How does a small helical protein fit a surface where acidic and basic side chains sit among aromatic rings and exposed backbone? Covering a ring frees water, but every polar group buried along with it needs a new partner. That is the problem posed by our target, the [ribosomal protein bS18]-alanine N-acetyltransferase from Negativicutes. The complexes here are computed models, so every binding outcome is a prediction rather than a measurement.

The target sequence is: MNLTFRKMVPEDASAVEIVEKACFSMPWSRQAFWEEASNDKTYYLLALDDTKVIGYVGVWILFDEAQITNVAVLPEYRNQKIGYRMMEKIMQISLQKGATAMTLEVRPSNDSALHLYEKLGFKSVGRRRNYYEDGEDAEIMWITDLAKCTNAEVI

Our 75-residue minibinder starts as: RSAREEVREGLEQAVRRLDLEDVDVEEVLPPALSAADLDEEAADEVIRRFSELKGKPRGLAQAVRRAFREARRLR

Co-folded model of the target and the binder:
């Protein structure tokens, strides 16, 4: 595997849609990803194996707070720390863009994601009822000092 | 611009993003919405009304909360 990462551009929407459809029963549309990649308040990072898009993570930044929009890795590429590496990079990028804190929502039933986020420094602060499309609550997690939880590797 | 107009614009963006273009956002907005009403409870009510009209597509709750946060920022 030749793993690389780069910023999503709007023209990547079709490749991202393929990942989305493989990961979610209610996928976002190609148009949604085009709009997200075109928005100046968002940043989407792609993970690639050579030229194949195999995962993505998105962030929405308002003032100094970053919110993860979604994290996806193709099923056949999971458990290879790709999600962890994408998250490390999006945290670095968010910090460079002026974020000081980061938040996300995650299904309480998603033990592997909860473990990954805890390892990155996220802490649970509460739940939102009936957050997900099937009625599951969301676990709300925060890093309140993003610089403290982020590797200071220079690009 | 009023708080209500700012939320309406954000919801129009959400409608496009979630491919729900047959939804009239006026059907889910409170008739009056002031800057003081840009709280979690108002967002939850809009999410509930959306869900009753079109079901709950993935990302609806996040999109509505994003519209409310944006509108609050402009205040």
């Amino acid at each position: 595997m030749n793993l690389t990462f780069r910023k999503m551009v709007p023209e990547d929407a079709s490749a991202v849609e393929i990942v989305e459809k493989a990961c979610f029963s209610m996928p976002w549309s190609r148009q949604a990803f085009w709009e997200e990649a075109s928005n100046d308040k968002t940043y989407y990072l792609l993970a690639l194996d050579d030229t194949k898009v195999i995962g993505y993570v998105g962030v929405w930044i308002l003032f100094d707070e970053a919110q993860i929009t979604n994290v996806a890795v193709l099923p056949e590429y999971r458990n290879q720390k790709i999600g962890y590496r994408m998250m490390e990079k999006i945290m670095q990028i968010s910090l460079q863009k002026g974020a000081t804190a980061m938040t996300l929502e995650v299904r309480p039933s998603n033990d592997s994601a909860l473990h990954l986020y805890e390892k990155l420094g996220f802490k649970s602060v509460g739940r939102r009822r009936n957050y997900y499309e099937d009625g599951e609550d969301a676990e709300i997690m925060w890093i309140t000092d993003l610089a403290k939880c982020t590797n200071a590797e220079v690009i | 611009r009023s708080a209500r107009e700012e939320v309406r614009e954000g919801l129009e963006q959400a409608v496009r993003r979630l491919d729900l273009e047959d939804v009239d956002v006026e059907e889910v907005l409170p008739p009056a919405l002031s800057a003081a009403d840009l709280d979690e409870e108002a967002a939850d009510e809009v999410i509930r009304r959306f869900s009753e009209l079109k079901g709950k597509p993935r990302g609806l709750a996040q999109a509505v909360r994003r519209a409310f946060r944006e509108a609050r920022r402009l205040r």

Each step mutates the parent sequence, meaning the best design so far.

We begin with Arg17 to Phe and Ala61 to Asn, and the pair is predicted to bind better. In the binder's first helix, Phe17 keeps arginine's contacts with target Ala32 and Glu36 and also reaches the ring of Trp28. In the third helix, Asn61 still rests against target Tyr131 and adds a hydrogen bond to its backbone. Either gain could outweigh the losses elsewhere, which include the bond from binder Gln62 to the backbone of target Ile68. Both mutations are carried forward.

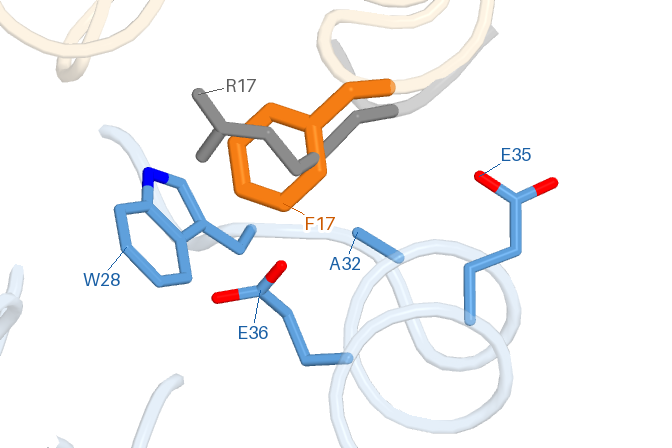
Arg17 to Phe is shown with the old side chain gray, the new one orange, and target Trp28, Ala32, Glu35 and Glu36 blue. Throughout, dashed lines are the polar contacts of just the one model drawn; only those that persist from model to model count as bonds in the text.

Next come Lys56 to His and Arg66 to Leu, which together are expected to hurt badly. In the parent, loop residue Lys56 hydrogen-bonds to the backbone of target Asn130, while Arg66, in the third helix, forms a salt bridge with target Glu36 and lies against Trp60. The variant cannot be placed reliably, so its contacts are unknown, and we keep the parent.

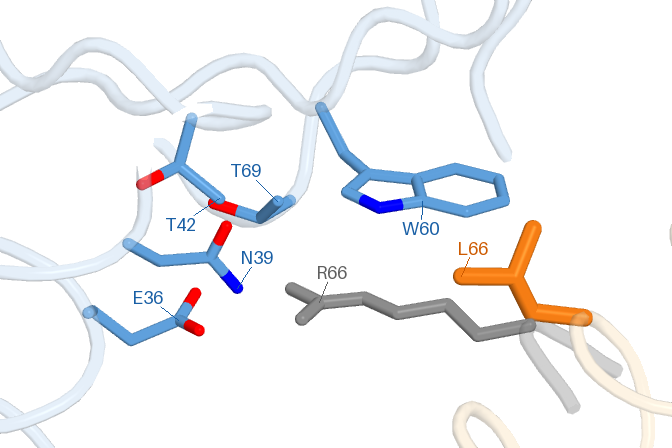
Arg66 to Leu is overlaid on the parent's pose near target Glu36 and Trp60.

Arg66 to Ile with Arg73 to His also underperforms severely in silico. Further along the third helix, Arg73 touches target Leu62 and Phe63 and pairs with Asp64 and Glu65. No trustworthy arrangement emerges for the variant, which is dropped. Losing positive charge opposite target acids is a plausible cause, though we cannot divide the blame.

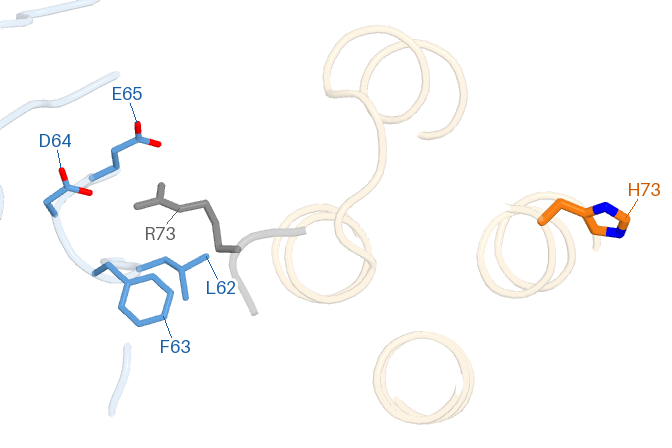
Arg73 to His is overlaid on the parent's pose beside target Leu62, Phe63, Asp64 and Glu65.

With Ala32 to Asp and Glu40 to Asp, the modelled interface improves. Binder position 32, in a loop, has no lasting target contact either way. In the second helix, Asp40 keeps the salt bridge to target Arg128 with a shorter side chain, and binder Gln62 regains its bond to target Ile68. That may reflect a subtly better fit, but neither mutation can be credited alone. Both join the parent sequence.

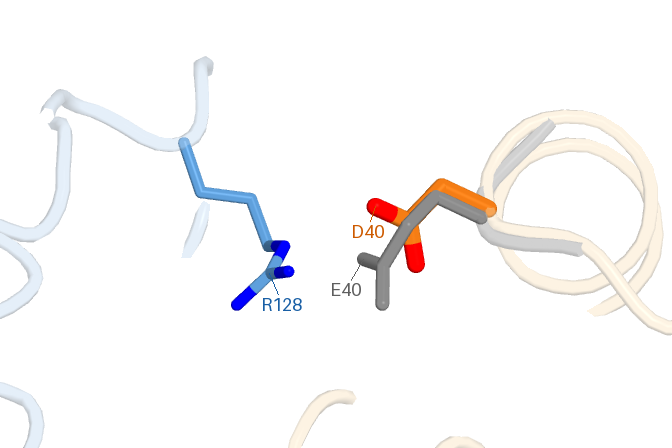
Glu40 to Asp is shown opposite target Arg128.

Ala63 to Gln gives what is expected to be a stronger binder. Neither side chain at this third-helix position engages the target steadily, so the contacts do not explain the gain. We carry Gln63 forward.

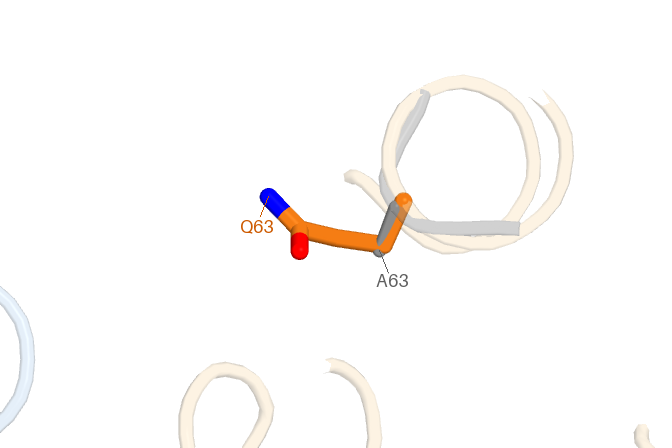
Ala63 to Gln is shown with no target residue near enough to draw.

Now take Arg58 to Met, which is predicted to bind far worse. This loop arginine pairs with target Glu20, nestles among Phe24, Met26, Trp28 and Glu133, and hydrogen-bonds to the Met26 backbone. Methionine is long too, but its side chain has neither charge nor hydrogen-bond donors, probably why the variant finds no dependable placement. Arg58 stays.

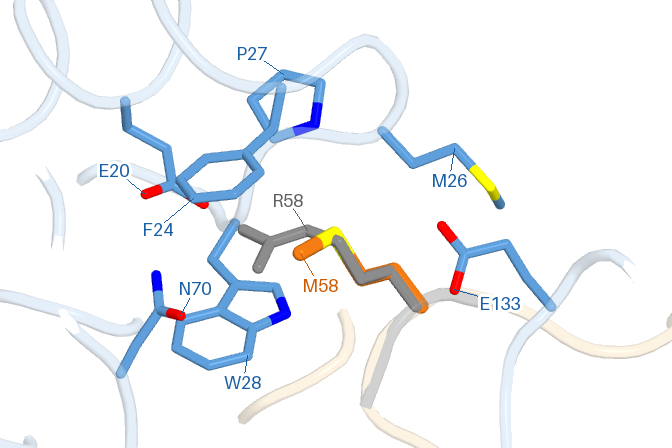
Arg58 to Met is overlaid on the parent's pose among target Glu20, Phe24, Met26 and Trp28.

Changing Asp40 to Phe makes the modelled interface deteriorate. The salt bridge with target Arg128 gives way to a glancing contact. A ring can stack against arginine, but here a carboxylate appears to be the better partner, and we retain it.

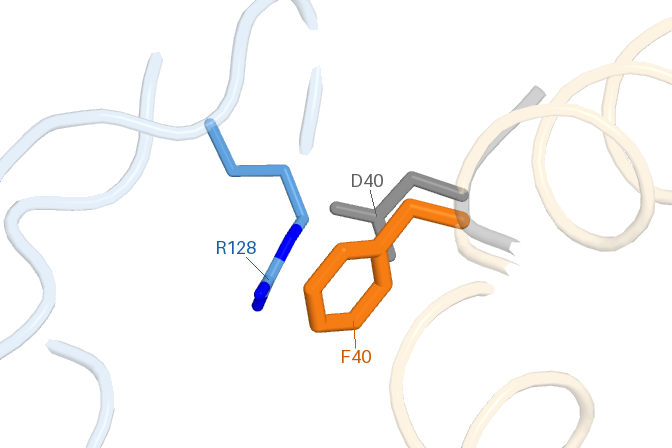
Asp40 to Phe is shown beside target Arg128.

Asn61 to Trp underperforms in silico. The indole spreads across target Glu105, Arg128 and Tyr131 but gives up the bond to the Tyr131 backbone. Other contacts rearrange, with target Arg128 switching from binder Asp40 to Asp44. Broader coverage apparently does not repay the disruption, so Asn61 remains.

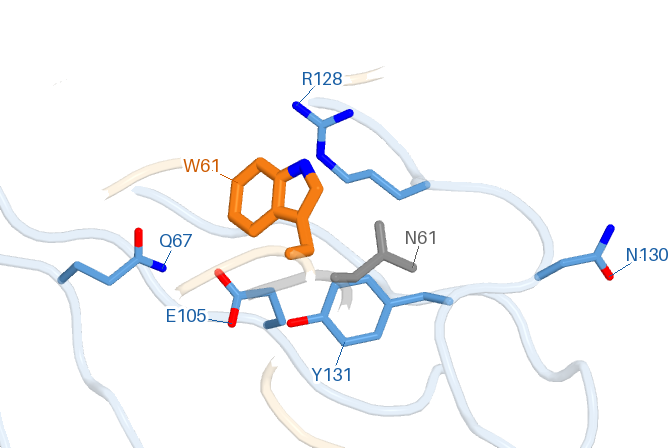
Asn61 to Trp is shown with target Glu105, Arg128 and Tyr131.

Arg66 to Trp is expected to make a weaker binder. Tryptophan keeps contact with target Trp60 and adds Leu62 and Gln67, but the Glu36 salt bridge disappears, and binder Arg69 comes away from target Trp60. This lone mutation, which we discard, suggests that charge is worth more here than extra surface.

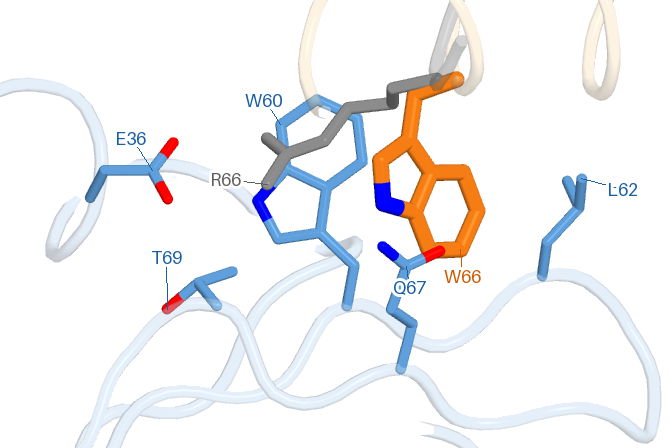
Arg66 to Trp is shown among target Glu36, Trp60, Leu62 and Gln67.

Lys56 to Leu with Arg69 to Lys leaves predicted binding about the same. Leu56 trades the backbone hydrogen bond for contact with target Asn130 and Tyr132. In the third helix, Lys69 still meets target Trp60 and pairs with Glu65, though arginine's bond to Gln67 is gone. Elsewhere, binder Asp40 loses its salt bridge while binder Gln62 gains a bond to target Glu105. Gains and losses may cancel, and the parent stands.

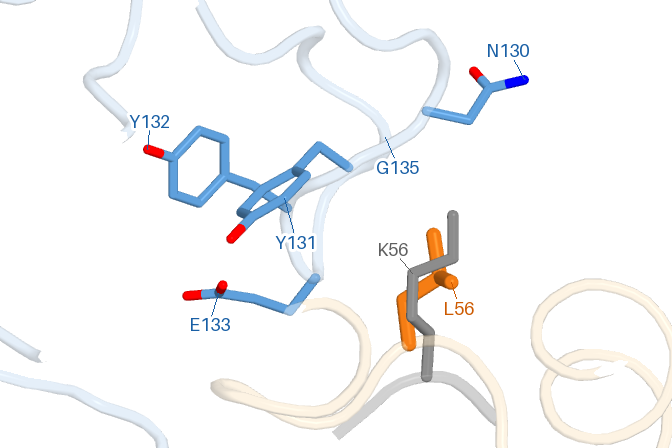
Lys56 to Leu is shown alongside target Asn130, Tyr132 and Glu133.

Arg73 to Lys likewise performs on a par with the parent in silico. In the current parent, Arg73 touches only target Phe63, whereas lysine also meets Leu62 and pairs with Asp64 and Glu65. These added salt bridges bring no evident benefit, perhaps because water competes for them, and the mutation is not adopted.

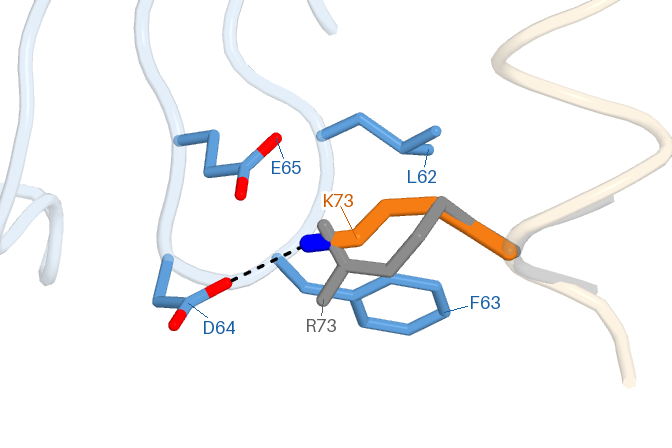
Arg73 to Lys is shown near target Leu62, Phe63, Asp64 and Glu65.

Pro57 to Ile is expected to hurt greatly. This loop proline only grazes target Met26 and Glu133, yet without it the binder has no reliable modelled position. Those contacts hardly explain so large an effect. Proline restricts the backbone and may shape the loop that presents its neighbour Arg58. We leave it in place.

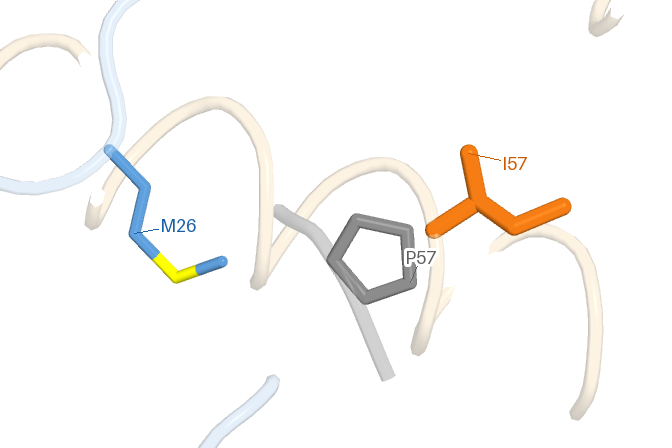
Pro57 to Ile is overlaid on the parent's pose next to target Met26.

With Phe17 to Gln, the design is predicted to bind much worse. Glutamine still touches target Ala32 and Glu36, and even bonds to the Ala32 backbone, but it misses Trp28, as the starting arginine does. The likely lesson is that contact between the rings matters, and Phe17 is retained.

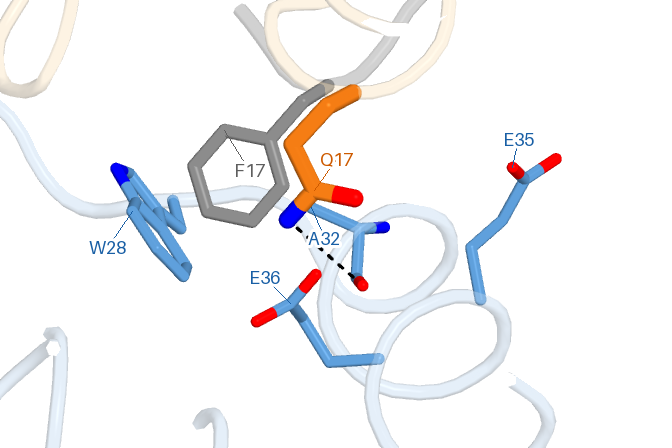
Phe17 to Gln is shown facing target Trp28, Ala32 and Glu36.

When we change Ser34 to Ala and Arg66 to Tyr, the modelled interface deteriorates sharply. Binder loop position 34 has no persistent target contact before or after. Tyr66 leans on target Trp60 and Leu62 without replacing the Glu36 salt bridge, and the binder shifts. The missing charge is a reasonable suspect, although the loop mutation may contribute. Neither is kept.

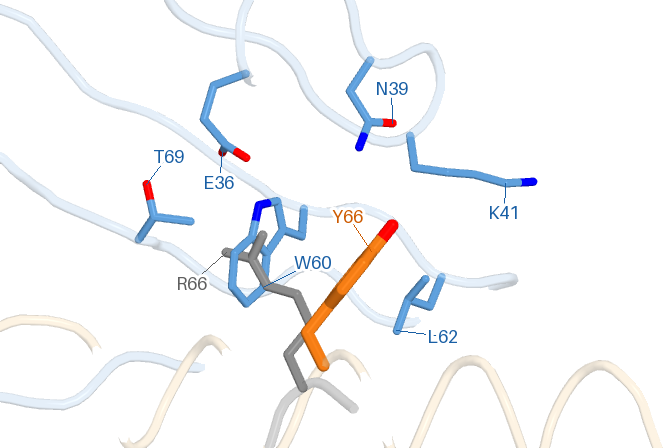
Arg66 to Tyr is shown with target Glu36, Trp60 and Leu62.

The step combining Lys56 to Ile and Glu70 to Asp underperforms in silico. Ile56 lies against target Tyr132 and Glu133 but loses the bond to Asn130. In the third helix, Asp70 preserves the salt bridge to target Lys41 but lacks glutamate's contact with Trp60. Since Leu56 is tolerated in an earlier pair, the shorter acid or isoleucine's branching may be responsible. The parent is unchanged.

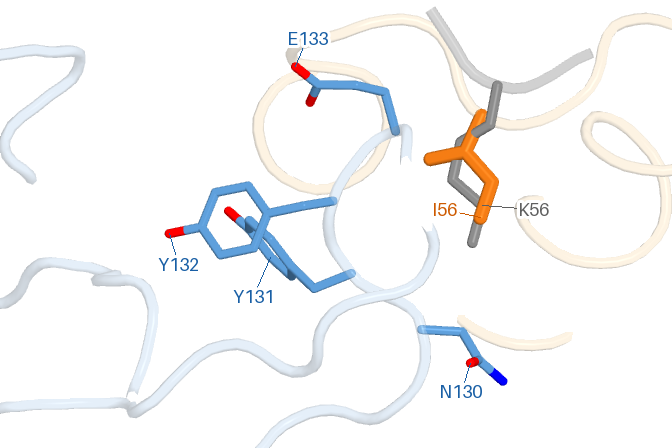
Lys56 to Ile is shown beside target Asn130, Tyr132 and Glu133.

Arg16 to Met together with Arg66 to Trp is expected to yield a far weaker binder. The parent's salt bridges from these arginines to target Glu35 and Glu36 cannot form, and no convincing complex emerges. Trp66 alone has a milder effect, which suggests that Arg16, in the first helix, lends support, at least once Arg66 is gone. We keep both arginines.

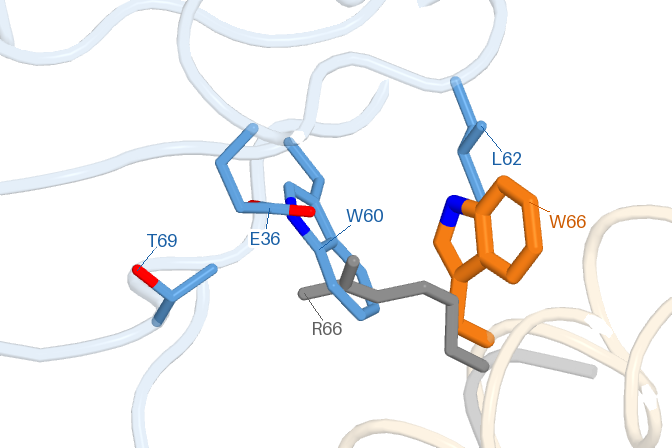
Arg66 to Trp is shown near target Glu36, Trp60, Leu62 and Thr69.

Trimming Arg66 to Ala is predicted to worsen binding. Alanine still touches target Trp60, but the Glu36 salt bridge is lost, as is the contact between binder Arg69 and target Trp60. Small and large neutral replacements thus share the same losses, pointing again to a need for arginine's charge and reach. The parent stands.

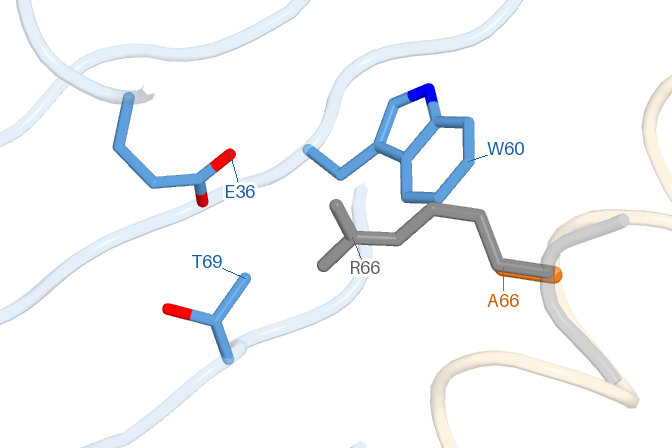
Arg66 to Ala is shown with target Glu36, Trp60 and Thr69.

Asn61 to His with Gln62 to Leu is expected to hurt severely. In the parent, these third-helix amides bond to the target backbone, Asn61 at Tyr131 and Gln62 at Ile68 and Thr69. Those bonds vanish, leaving His61 against target Arg128 and Tyr131, and Leu62 against target Trp28, Gln67 and Thr69. Covering backbone without satisfying it is probably costly, though the two effects cannot be separated. Both mutations are set aside.

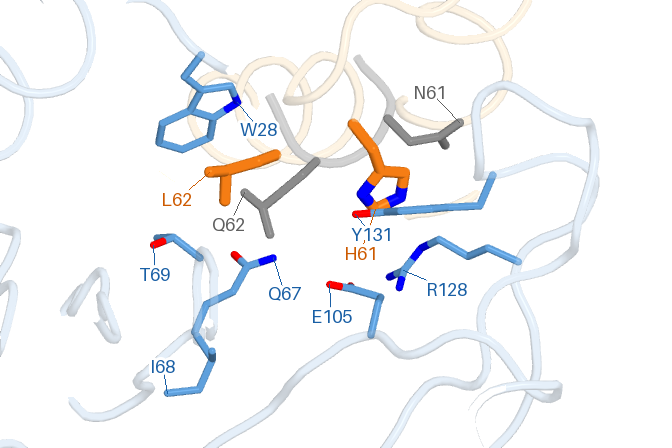
Gln62 to Leu and Asn61 to His are shown among target Trp28, Ile68, Thr69, Arg128 and Tyr131.

The best design overall therefore carries Arg17 to Phe, Ala32 to Asp, Glu40 to Asp, Ala61 to Asn and Ala63 to Gln. It is predicted to bind far better than the start, with a confidently modelled interface.

Its sequence is: RSAREEVREGLEQAVRFLDLEDVDVEEVLPPDLSAADLDDEAADEVIRRFSELKGKPRGLNQQVRRAFREARRLR

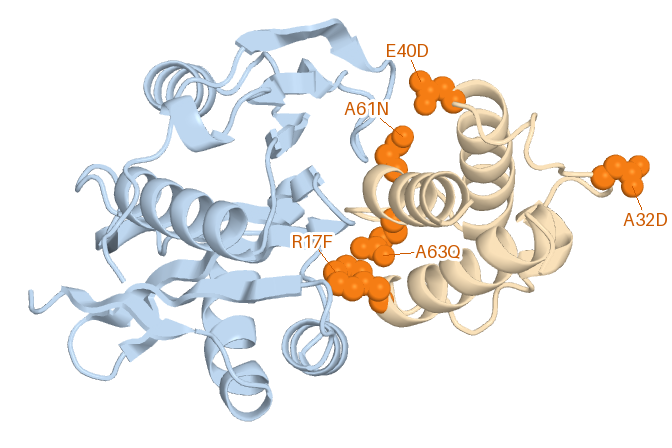
The final complex shows the target in pale blue and the binder in pale orange, with side chains that differ from the start as orange spheres.

So what does this target want from a binder? The predictions favor an arginine at binder position 58, reaching target Glu20 among aromatic rings, with proline just before it. They favor a ring at position 17 against target Trp28, and amides at 61 and 62 that can bond to the target backbone. Around these, they favor complementary charges: arginines at 16 and 66 for target Glu35 and Glu36, and acids at 40 and 70 for target Arg128 and Lys41. Binder positions 69 and 73 appear to accept lysine as well as arginine, and Gln63 is preferred for reasons the contacts do not reveal. What the models advise against is trading a matched salt bridge for hydrophobic bulk, replacing those two amides with larger or greasier groups, or giving up the ring at position 17 for a polar side chain.